# Fitting a minibinder to holo-[acyl-carrier-protein] synthase

The target is holo-[acyl-carrier-protein] synthase from Eubacteriales: MIYGIGVDMVDISEFENLVKKLGKCFIEATFTKKEVELSVQHPEPIRFLAERFAVKEAVFKAIAHHTKAKTFDFRIVETLDDEARKPYVSINDSFKLIVEEAGICSIMVSLAKEKDYTIAFVIAQGA

The starting binder has 65 residues: GEVDEEEIKEAIEFLKELFQSLKEKTDAEEVLEALKENAKEIAKALRVQSADELNKLLNKYLSEQ

Predicted complex (target, then binder):
């Protein structure tokens, strides 16, 4: 059963400006070590991070009706790549608690890449 | 720049039609495919309407069964 859908779009140049303005502190506060490690292996690291930022926002929007958490650490939502290089939202220990309380059994993600933007689509499913 | 009123109307009408068609889908993969297939039009709509408003509208249509 679909519990929620989230959509978020990130302008790549605006995201790059944010990274330049806030620097390493923003990166460390927003992304997991694994996400950062993946980004440096990507031919366009800033676009890669912008995609993960869009996913974090889309996930929060998709689950907002099913959680009582008022604030989230952005690093709770971690997006990794599977063996086929397909993005997926990792259910780590911190996120697992939120997902279980909400009755969510899966979170699905899709990314659409445009020249100047990236768009994340997220679906949260329950039983 | 300044957003054309006609572009706003077209974006809103598109979103209503898209979201209405999504109500008929219960398979998350089908919903994701439909969203991705319409990504350019969704991006246009997001330029004229906040992401918060779009997400509220999307979830409203999906909950109206």
């Amino acid at each position: 059963m679909i519990y929620g859908i989230g959509v978020d779009m990130v302008d790549i140049s605006e995201f790059e400006n944010l990274v330049k303005k806030l620097g390493k502190c923003f990166i460390e506060a927003t992304f997991t070590k694994k996400e950062v490690e993946l980004s440096v292996q990507h031919p366009e690291p800033i676009r890669f991070l912008a995609e993960r930022f869009a996913v974090k926002e889309a996930v929060f929007k998709a689950i907002a009706h099913h959680t009582k958490a008022k604030t989230f650490d952005f690093r709770i939502v971690e997006t990794l790549d599977d063996e086929a290089r397909k993005p997926y939202v990792s259910i780590n220990d911190s996120f697992k608690l939120i997902v279980e309380e909400a009755g969510i059994c899966s979170i699905m993600v899709s990314l659409a890449k445009e020249k100047d933007y990236t768009i994340a689509f997220v679906i949260a499913q329950g039983a | 720049g300044e957003v054309d009123e006609e572009e706003i109307k077209e974006a809103i009408e598109f979103l209503k039609e898209l979201f209405q068609s999504l109500k008929e889908k219960t398979d998350a993969e089908e919903v994701l495919e439909a969203l991705k297939e319409n990504a350019k039009e969704i991006a246009k709509a997001l330029r004229v309407q906040s992401a918060d408003e779009l997400n509220k509208l999307l979830n409203k249509y999906l909950s109206e069964q």

The site is a largely hydrophobic stretch of the target's β-strands. Binder helix 2 runs across target I2, M108, S110, F121 and I123 toward M9, while helix 3 lies along target I5 and V7, near K61 and H65. All structures and binding changes here come from computation, with nothing measured at the bench.

Each candidate is built on the working design, meaning the best so far, and compared with it. Mutations always refer to the binder.

## Helix 3 and the neighbouring strands

The first candidate is A43S/N55M/L62M. A43 grazes target M9 and I119, N55 touches G6 and K61 and hydrogen-bonds to the V7 backbone, and L62 rests on I5. Per the model, these mutations probably impair recognition, and no reliable placement emerges. Methionine cannot reproduce asparagine's hydrogen bond, which may contribute. The starting sequence remains the working design.

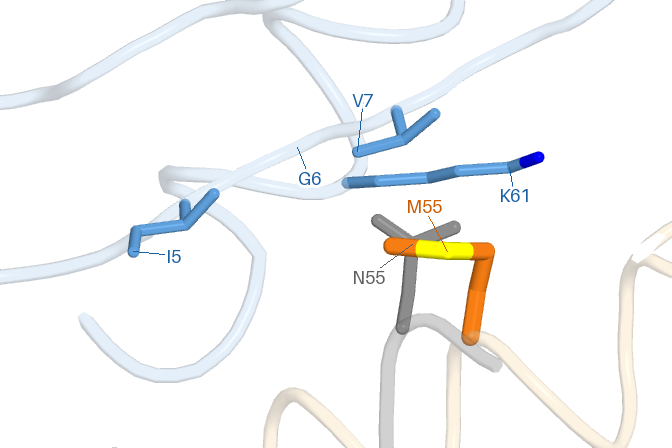
N55M beside target I5, G6, V7 and K61, with the old side chain gray, the new one orange and target residues blue. Only one of the repeated predictions is pictured each time, with dashes for its possible hydrogen bonds; the text counts only contacts that most of the models share.

Next comes T26P/K36F/A51V. T26 skims target I2, K36 hydrogen-bonds to the L111 backbone, and A51 lightly brushes V7, D8 and K61. Under this variant, interaction is predicted to be favoured, and it becomes the working design. F36 now lies against target L111 and A112, V51 meets K61, and P26 still only skims I2. Binder F19 and N59 also gain packing against target I5, and L58 against V7. Added nonpolar contact plausibly outweighs the lost hydrogen bond, though the credit cannot be divided.

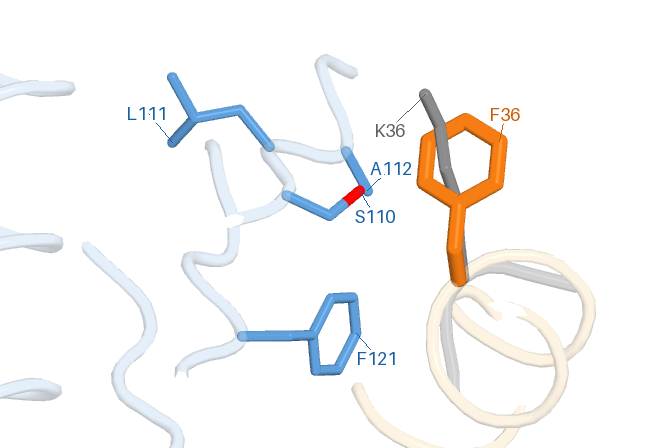
K36F with target S110, L111, A112 and F121.

The binder is then changed by L35F/L62Y, where L35 touches target F121 and L62 touches I2 and I5. The predicted result is severe impairment, with no dependable pose. Either ring may be too bulky for a space that suits leucine.

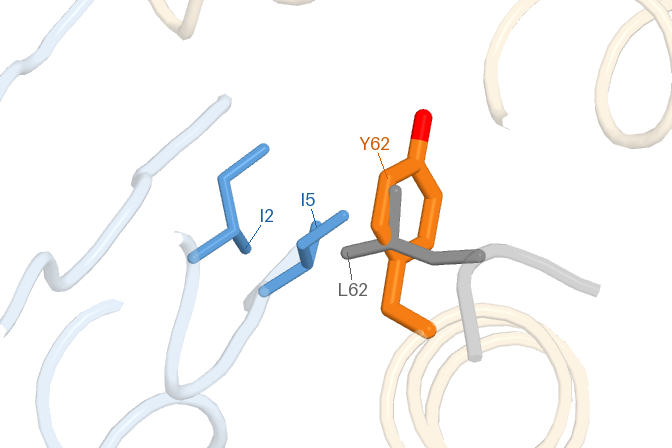
L62Y with target I2 and I5.

A28 nestles against target I2, I123 and Q125, while D52 only grazes K61. If A28L/D52M is engineered in, the target should find a much looser partner. The model cannot place it with confidence. Leucine may crowd the alanine's niche, and methionine removes a negative charge near the target's lysine.

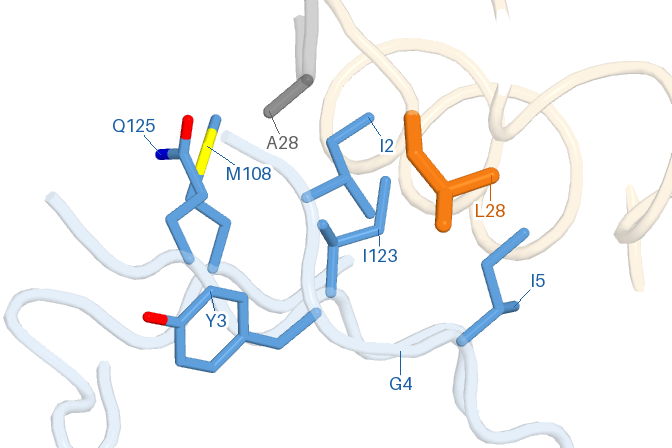
A28L laid onto the earlier design's pose, near target I2, I123 and Q125.

## Helix 2 around target F121

F19Y/F36L alters the rings that meet target I5 and L111/A112, respectively. Per the model, recognition probably suffers badly, and no convincing complex forms. Tyrosine brings a hydroxyl to a greasy contact, while leucine offers less flat surface than phenylalanine, so either could be responsible.

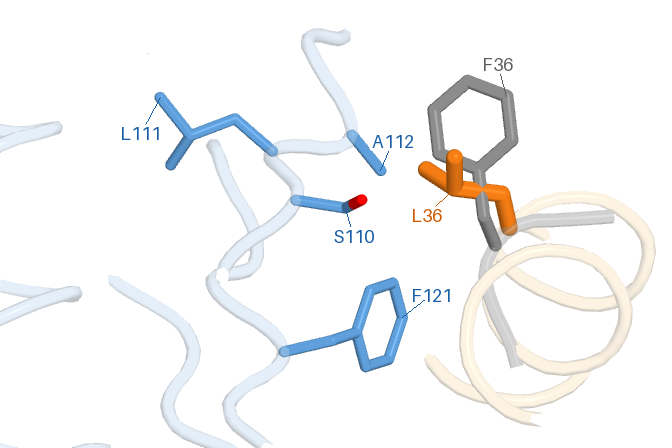
F36L with target S110, L111, A112 and F121.

In D27S/I42W/D52Y, the old I42 leans on target F121, while D27 and D52 just brush I2 and K61. Interaction is expected to be strongly disfavoured. S27 still brushes target I2 and W42 reaches V7 as well as F121, but Y52 has no lasting contact. Binder F19 loses target I5, and L58 loses V7. The large indole may gain its contact by displacing its neighbours.

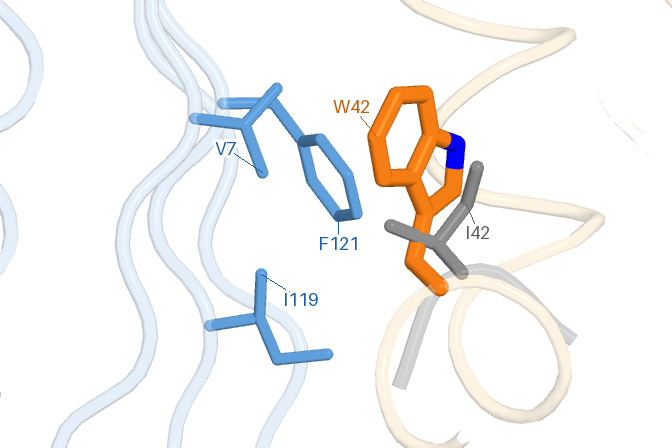
I42W with target V7, I119 and F121.

The next change is A39V/N59M. A39 sits against target F121, and N59 touches I5 and hydrogen-bonds to its backbone. What follows in the prediction is impairment. V39 meets target A112, E114 and I119 instead of F121, and M59 touches G4 and I5 without the hydrogen bond. Binder N55 swaps target K61 for G6, while F19 and V31 lose I5 and I2. This suggests the helices shift into a poorer fit.

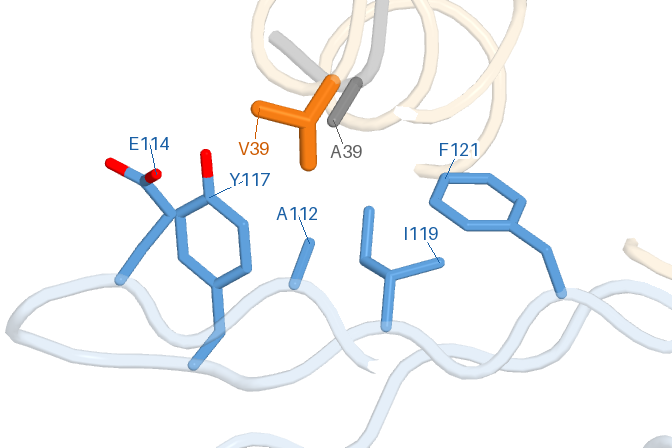
A39V with target A112, E114, Y117, I119 and F121.

I42L/R47L/D52L replaces a contact with target F121 and glancing ones with M9/Y117 and K61. With these leucines installed, the binder is predicted to be a far looser partner, with no trustworthy pose. Losing isoleucine's branched shape or two surface charges could matter. Every candidate that replaces D52 has fared badly, although none changes it alone.

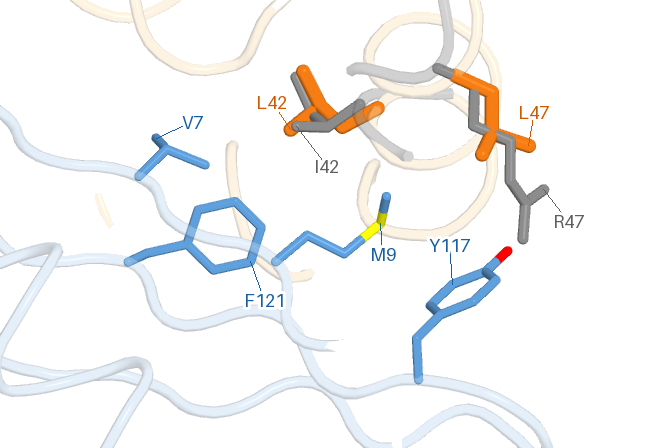
I42L and R47L with target V7, M9, Y117 and F121.

## Contacts along target I5, V7 and M9

F19Y/L54A changes the residues covering target I5 and V7, respectively. The model suggests recognition is greatly impaired and finds no firm placement. Alanine probably leaves a gap over V7. F19Y has now appeared in two poor candidates, making its hydroxyl suspect without proving the case.

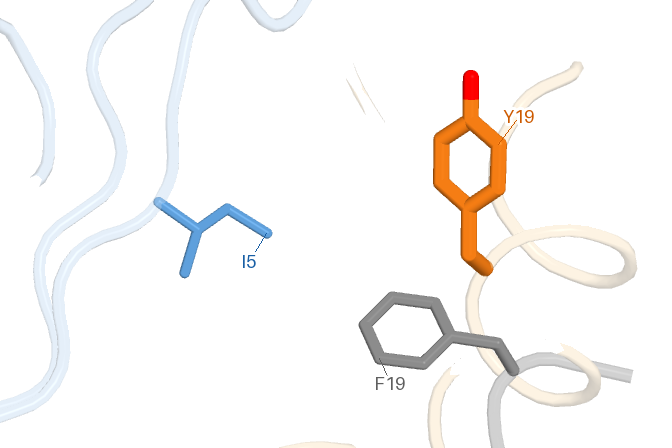
F19Y beside target I5.

A43G/K60E follows. In the working design A43 touches target Y117, while K60 has no persistent target contact. Under this variant, modelled interaction is heavily disfavoured. G43 only skims target M9, Y117 and I119, E60 stays clear, and binder F19 and N59 lose their packing against I5. Glycine removes a methyl group and tends to destabilise helices, a plausible cost here.

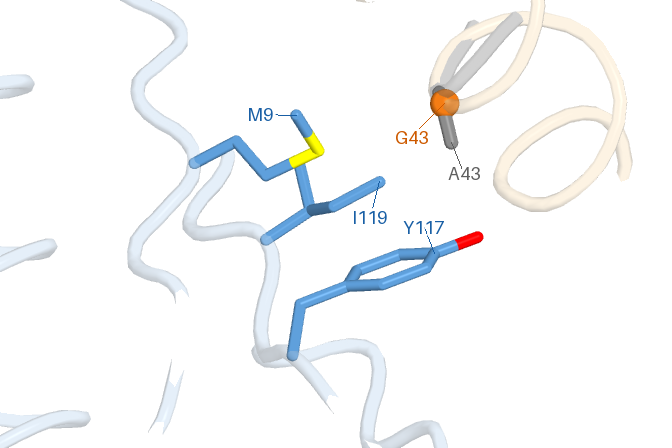
A43G with target M9, Y117 and I119.

## The inner face of helix 2

Now the binder receives L32W/A39N. L32 is surrounded by target M108, V109, S110, F121 and I123, and A39 adjoins F121. The computed consequence is a large impairment, without a credible pose. Tryptophan probably overfills a snug site, and asparagine puts a polar amide against an aromatic ring.

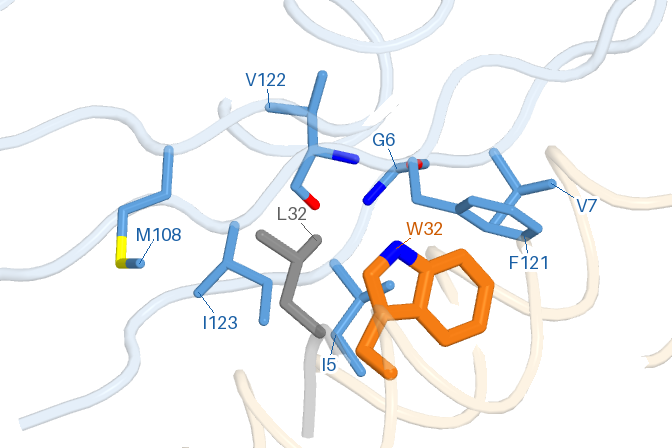
L32W laid onto the earlier design's pose, near target I5, V7, M108, F121 and I123.

A39F/D52Q revisits the alanine on target F121 and the aspartate near K61. If it is introduced, the target is expected to find a much looser partner, and the pose is again unresolved. Valine, asparagine and phenylalanine at 39 all accompany losses, consistent with little spare room, though each comes with another mutation.

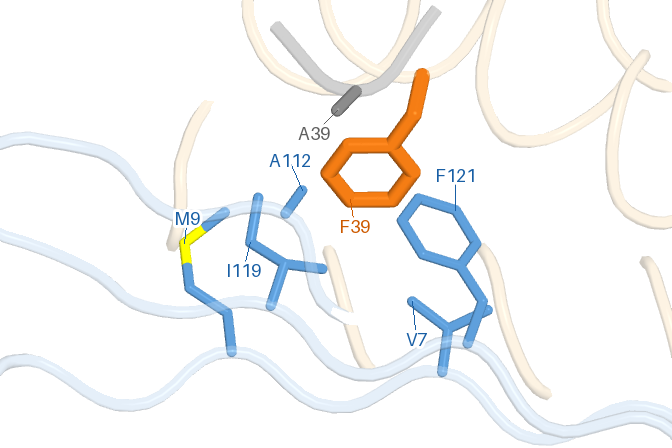
A39F with target V7, M9, A112, I119 and F121.

F36M/R47M replaces the ring on target L111 and A112 and the arginine grazing M9 and Y117. Per the model, recognition is probably impaired. Yet M36 touches target S110, L111, A112 and F121, and M47 settles against Y117. These broader contacts do not explain the loss, though a rigid ring may suit position 36 better than a flexible chain.

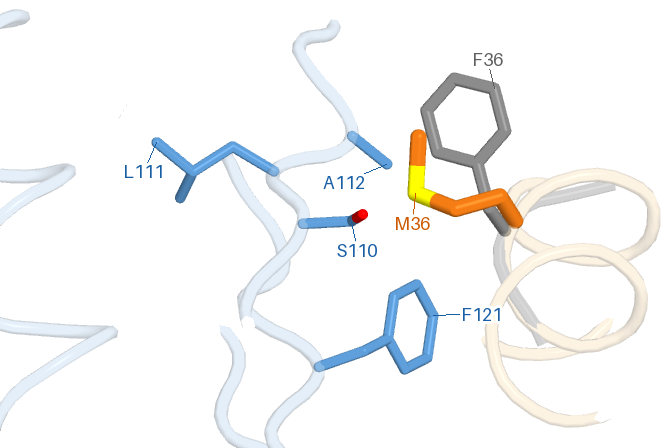
F36M with target S110, L111, A112 and F121.

In P26V/L35F/L46I, P26 is in slight contact with target I2, L35 meets F121 and L46 meets M9. Interaction is predicted to be sharply disfavoured, with no settled binding mode. L35F recurs in a poor candidate, which fits crowding at F121, but the loss of the loop proline or the new branching at 46 could also contribute.

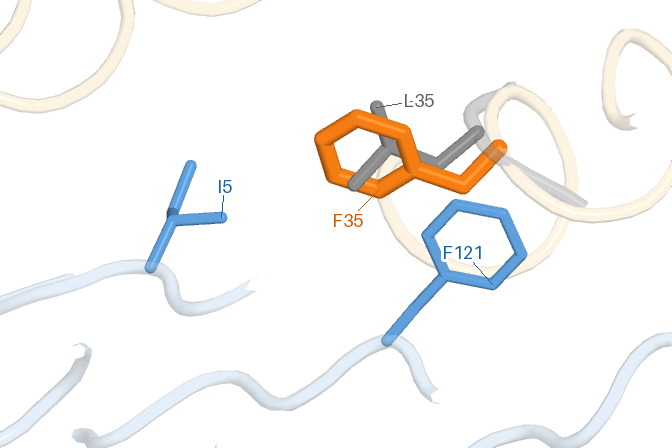
L35F with target I5 and F121.

## The rim and the end of helix 3

The binder next takes E17A/R47K. E17 makes no steady contact with the target, and R47 brushes M9 and Y117. The prediction is enhancement, so this becomes the working design. A17 remains off the interface and K47 merely grazes target M9. Contacts offer no clear explanation, though alanine may stabilise helix 1 while lysine preserves the charge at 47.

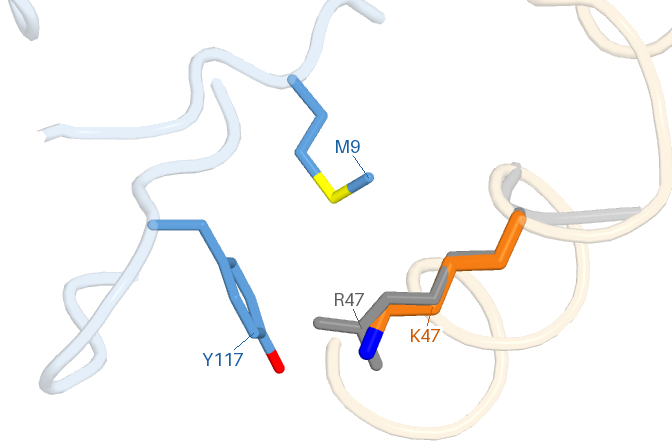
R47K with target M9 and Y117.

K16E/L58I pairs a residue away from the target with one touching I5 and V7. With both engineered in, the target should find a tighter partner, and the pair is carried forward. E16 stays off the interface, and I58 keeps only target I5. Binder F36 gains target S110, Y61 gains I5 and L62 gains Y3. Meanwhile F19 loses target I5, V51 loses K61, and N55 loses its hydrogen bond to V7. Helix 3 seems to reseat favourably, so those earlier contacts look dispensable in this arrangement.

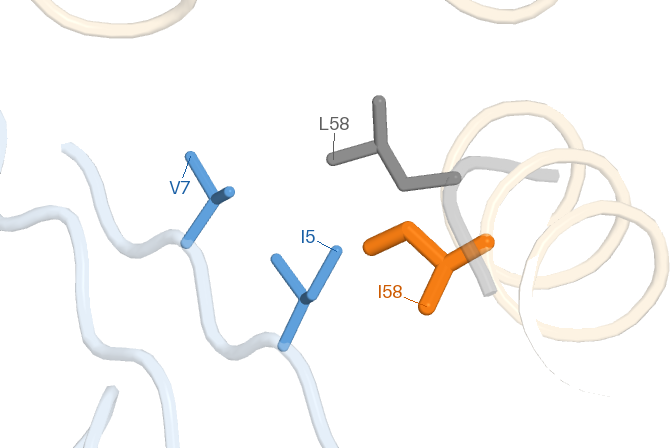
L58I with target I5 and V7.

A43G/S50G/L62F changes the contact with target Y117, a loop serine clear of the target, and the leucine now covering I2, Y3 and G4. According to the model, it probably impairs recognition. G43 only brushes target M9, Y117 and I119, G50 makes no steady contact, and F62 moves to I5, which binder Y61 loses. Binder L46 gains target I119, V51 regains K61 and N55 recovers its hydrogen bond. These gains apparently fail to offset glycine's flexibility or the lost coverage of target I2 to G4.

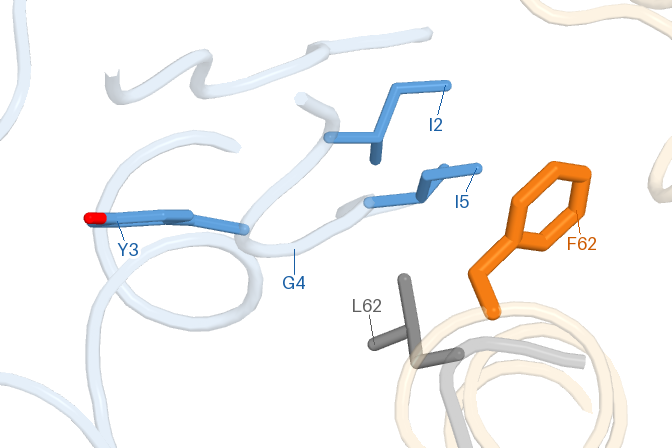
L62F with target I2, Y3, G4 and I5.

## Helix 1 and the L111 strand

A11S/Q20K/S21E alters helix 1 residues that have no regular contact with the target. Under this variant, interaction is expected to be strongly disfavoured, and no reliable pose appears. Direct contacts cannot account for that, so an effect on the binder's own fold is possible.

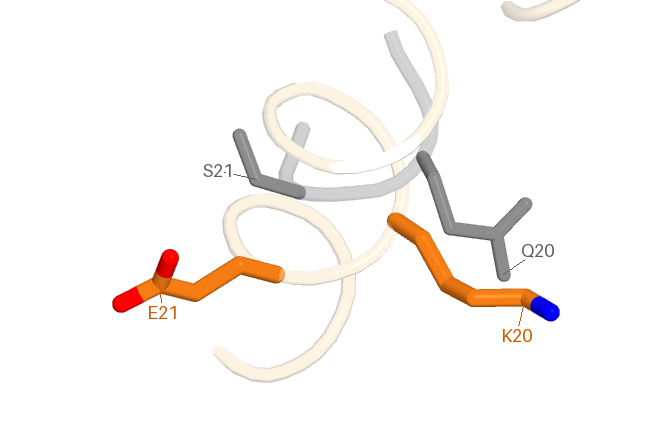
S21E and Q20K laid onto the earlier design's pose, with no target residue close enough to draw.

The binder is also changed by F36W/A43E, where F36 covers target S110, L111 and A112, and A43 touches Y117. What follows is a large predicted impairment. W36 hydrogen-bonds to the target's L111 backbone and touches A112, but leaves S110. E43 contacts target M9, Y117 and I119 while bringing its negative charge close to E114. Repulsion is a likely contributor, though tryptophan may also fit less well.

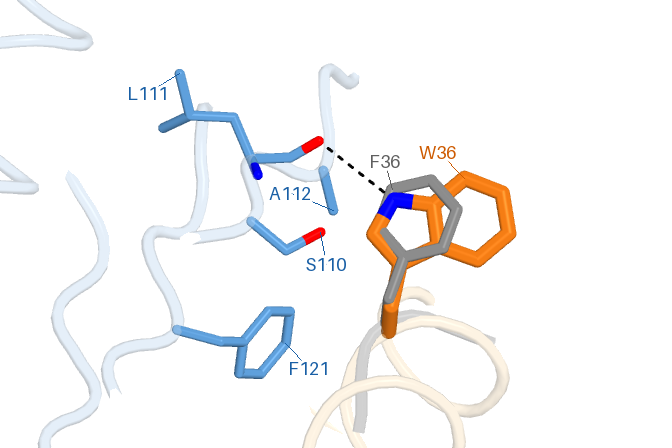
F36W with target S110, L111, A112 and F121.

## What the target wants

The best design overall carries K16E/E17A/T26P/K36F/R47K/A51V/L58I. It has a confidently modelled interface and is predicted to bind far better than the start.

Its sequence is: GEVDEEEIKEAIEFLEALFQSLKEKPDAEEVLEALFENAKEIAKALKVQSVDELNKLINKYLSEQ

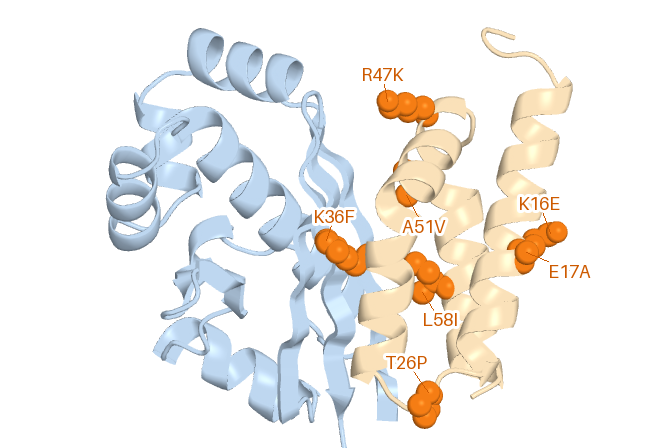
The final complex, with the target pale blue, the binder pale orange and side chains that differ from the start shown as orange spheres.

The predictions favour a closely fitted hydrophobic face on helix 2. Binder V31 and L32 cover target I123, with L32 reaching M108 to S110. L35 and I42 flank target F121, and L46 meets M9. Alanine is preferred at 28, 39 and 43, where space appears tight. Phenylalanine fares best among the residues tried at 36, lying over target S110 to A112. At the rim, binder K40 and K47 meet target E114 and Y117.

On helix 3, the predictions favour aliphatic side chains at 54, 58 and 62, covering target V7, I5 and I2 to G4, respectively. Binder Y61 adds a ring against target I5, and N59 hydrogen-bonds to H65.

They argue against extra bulk at 28, 32, 35, 39 and 42, aromatics at 62, glycine or an acid at 43, tyrosine at 19, and replacing D52. Because the mutations come in groups, each single-position preference remains an inference. Overall, the predictions favour side chains that fit the shape of this sheet over larger ones that simply touch more of it.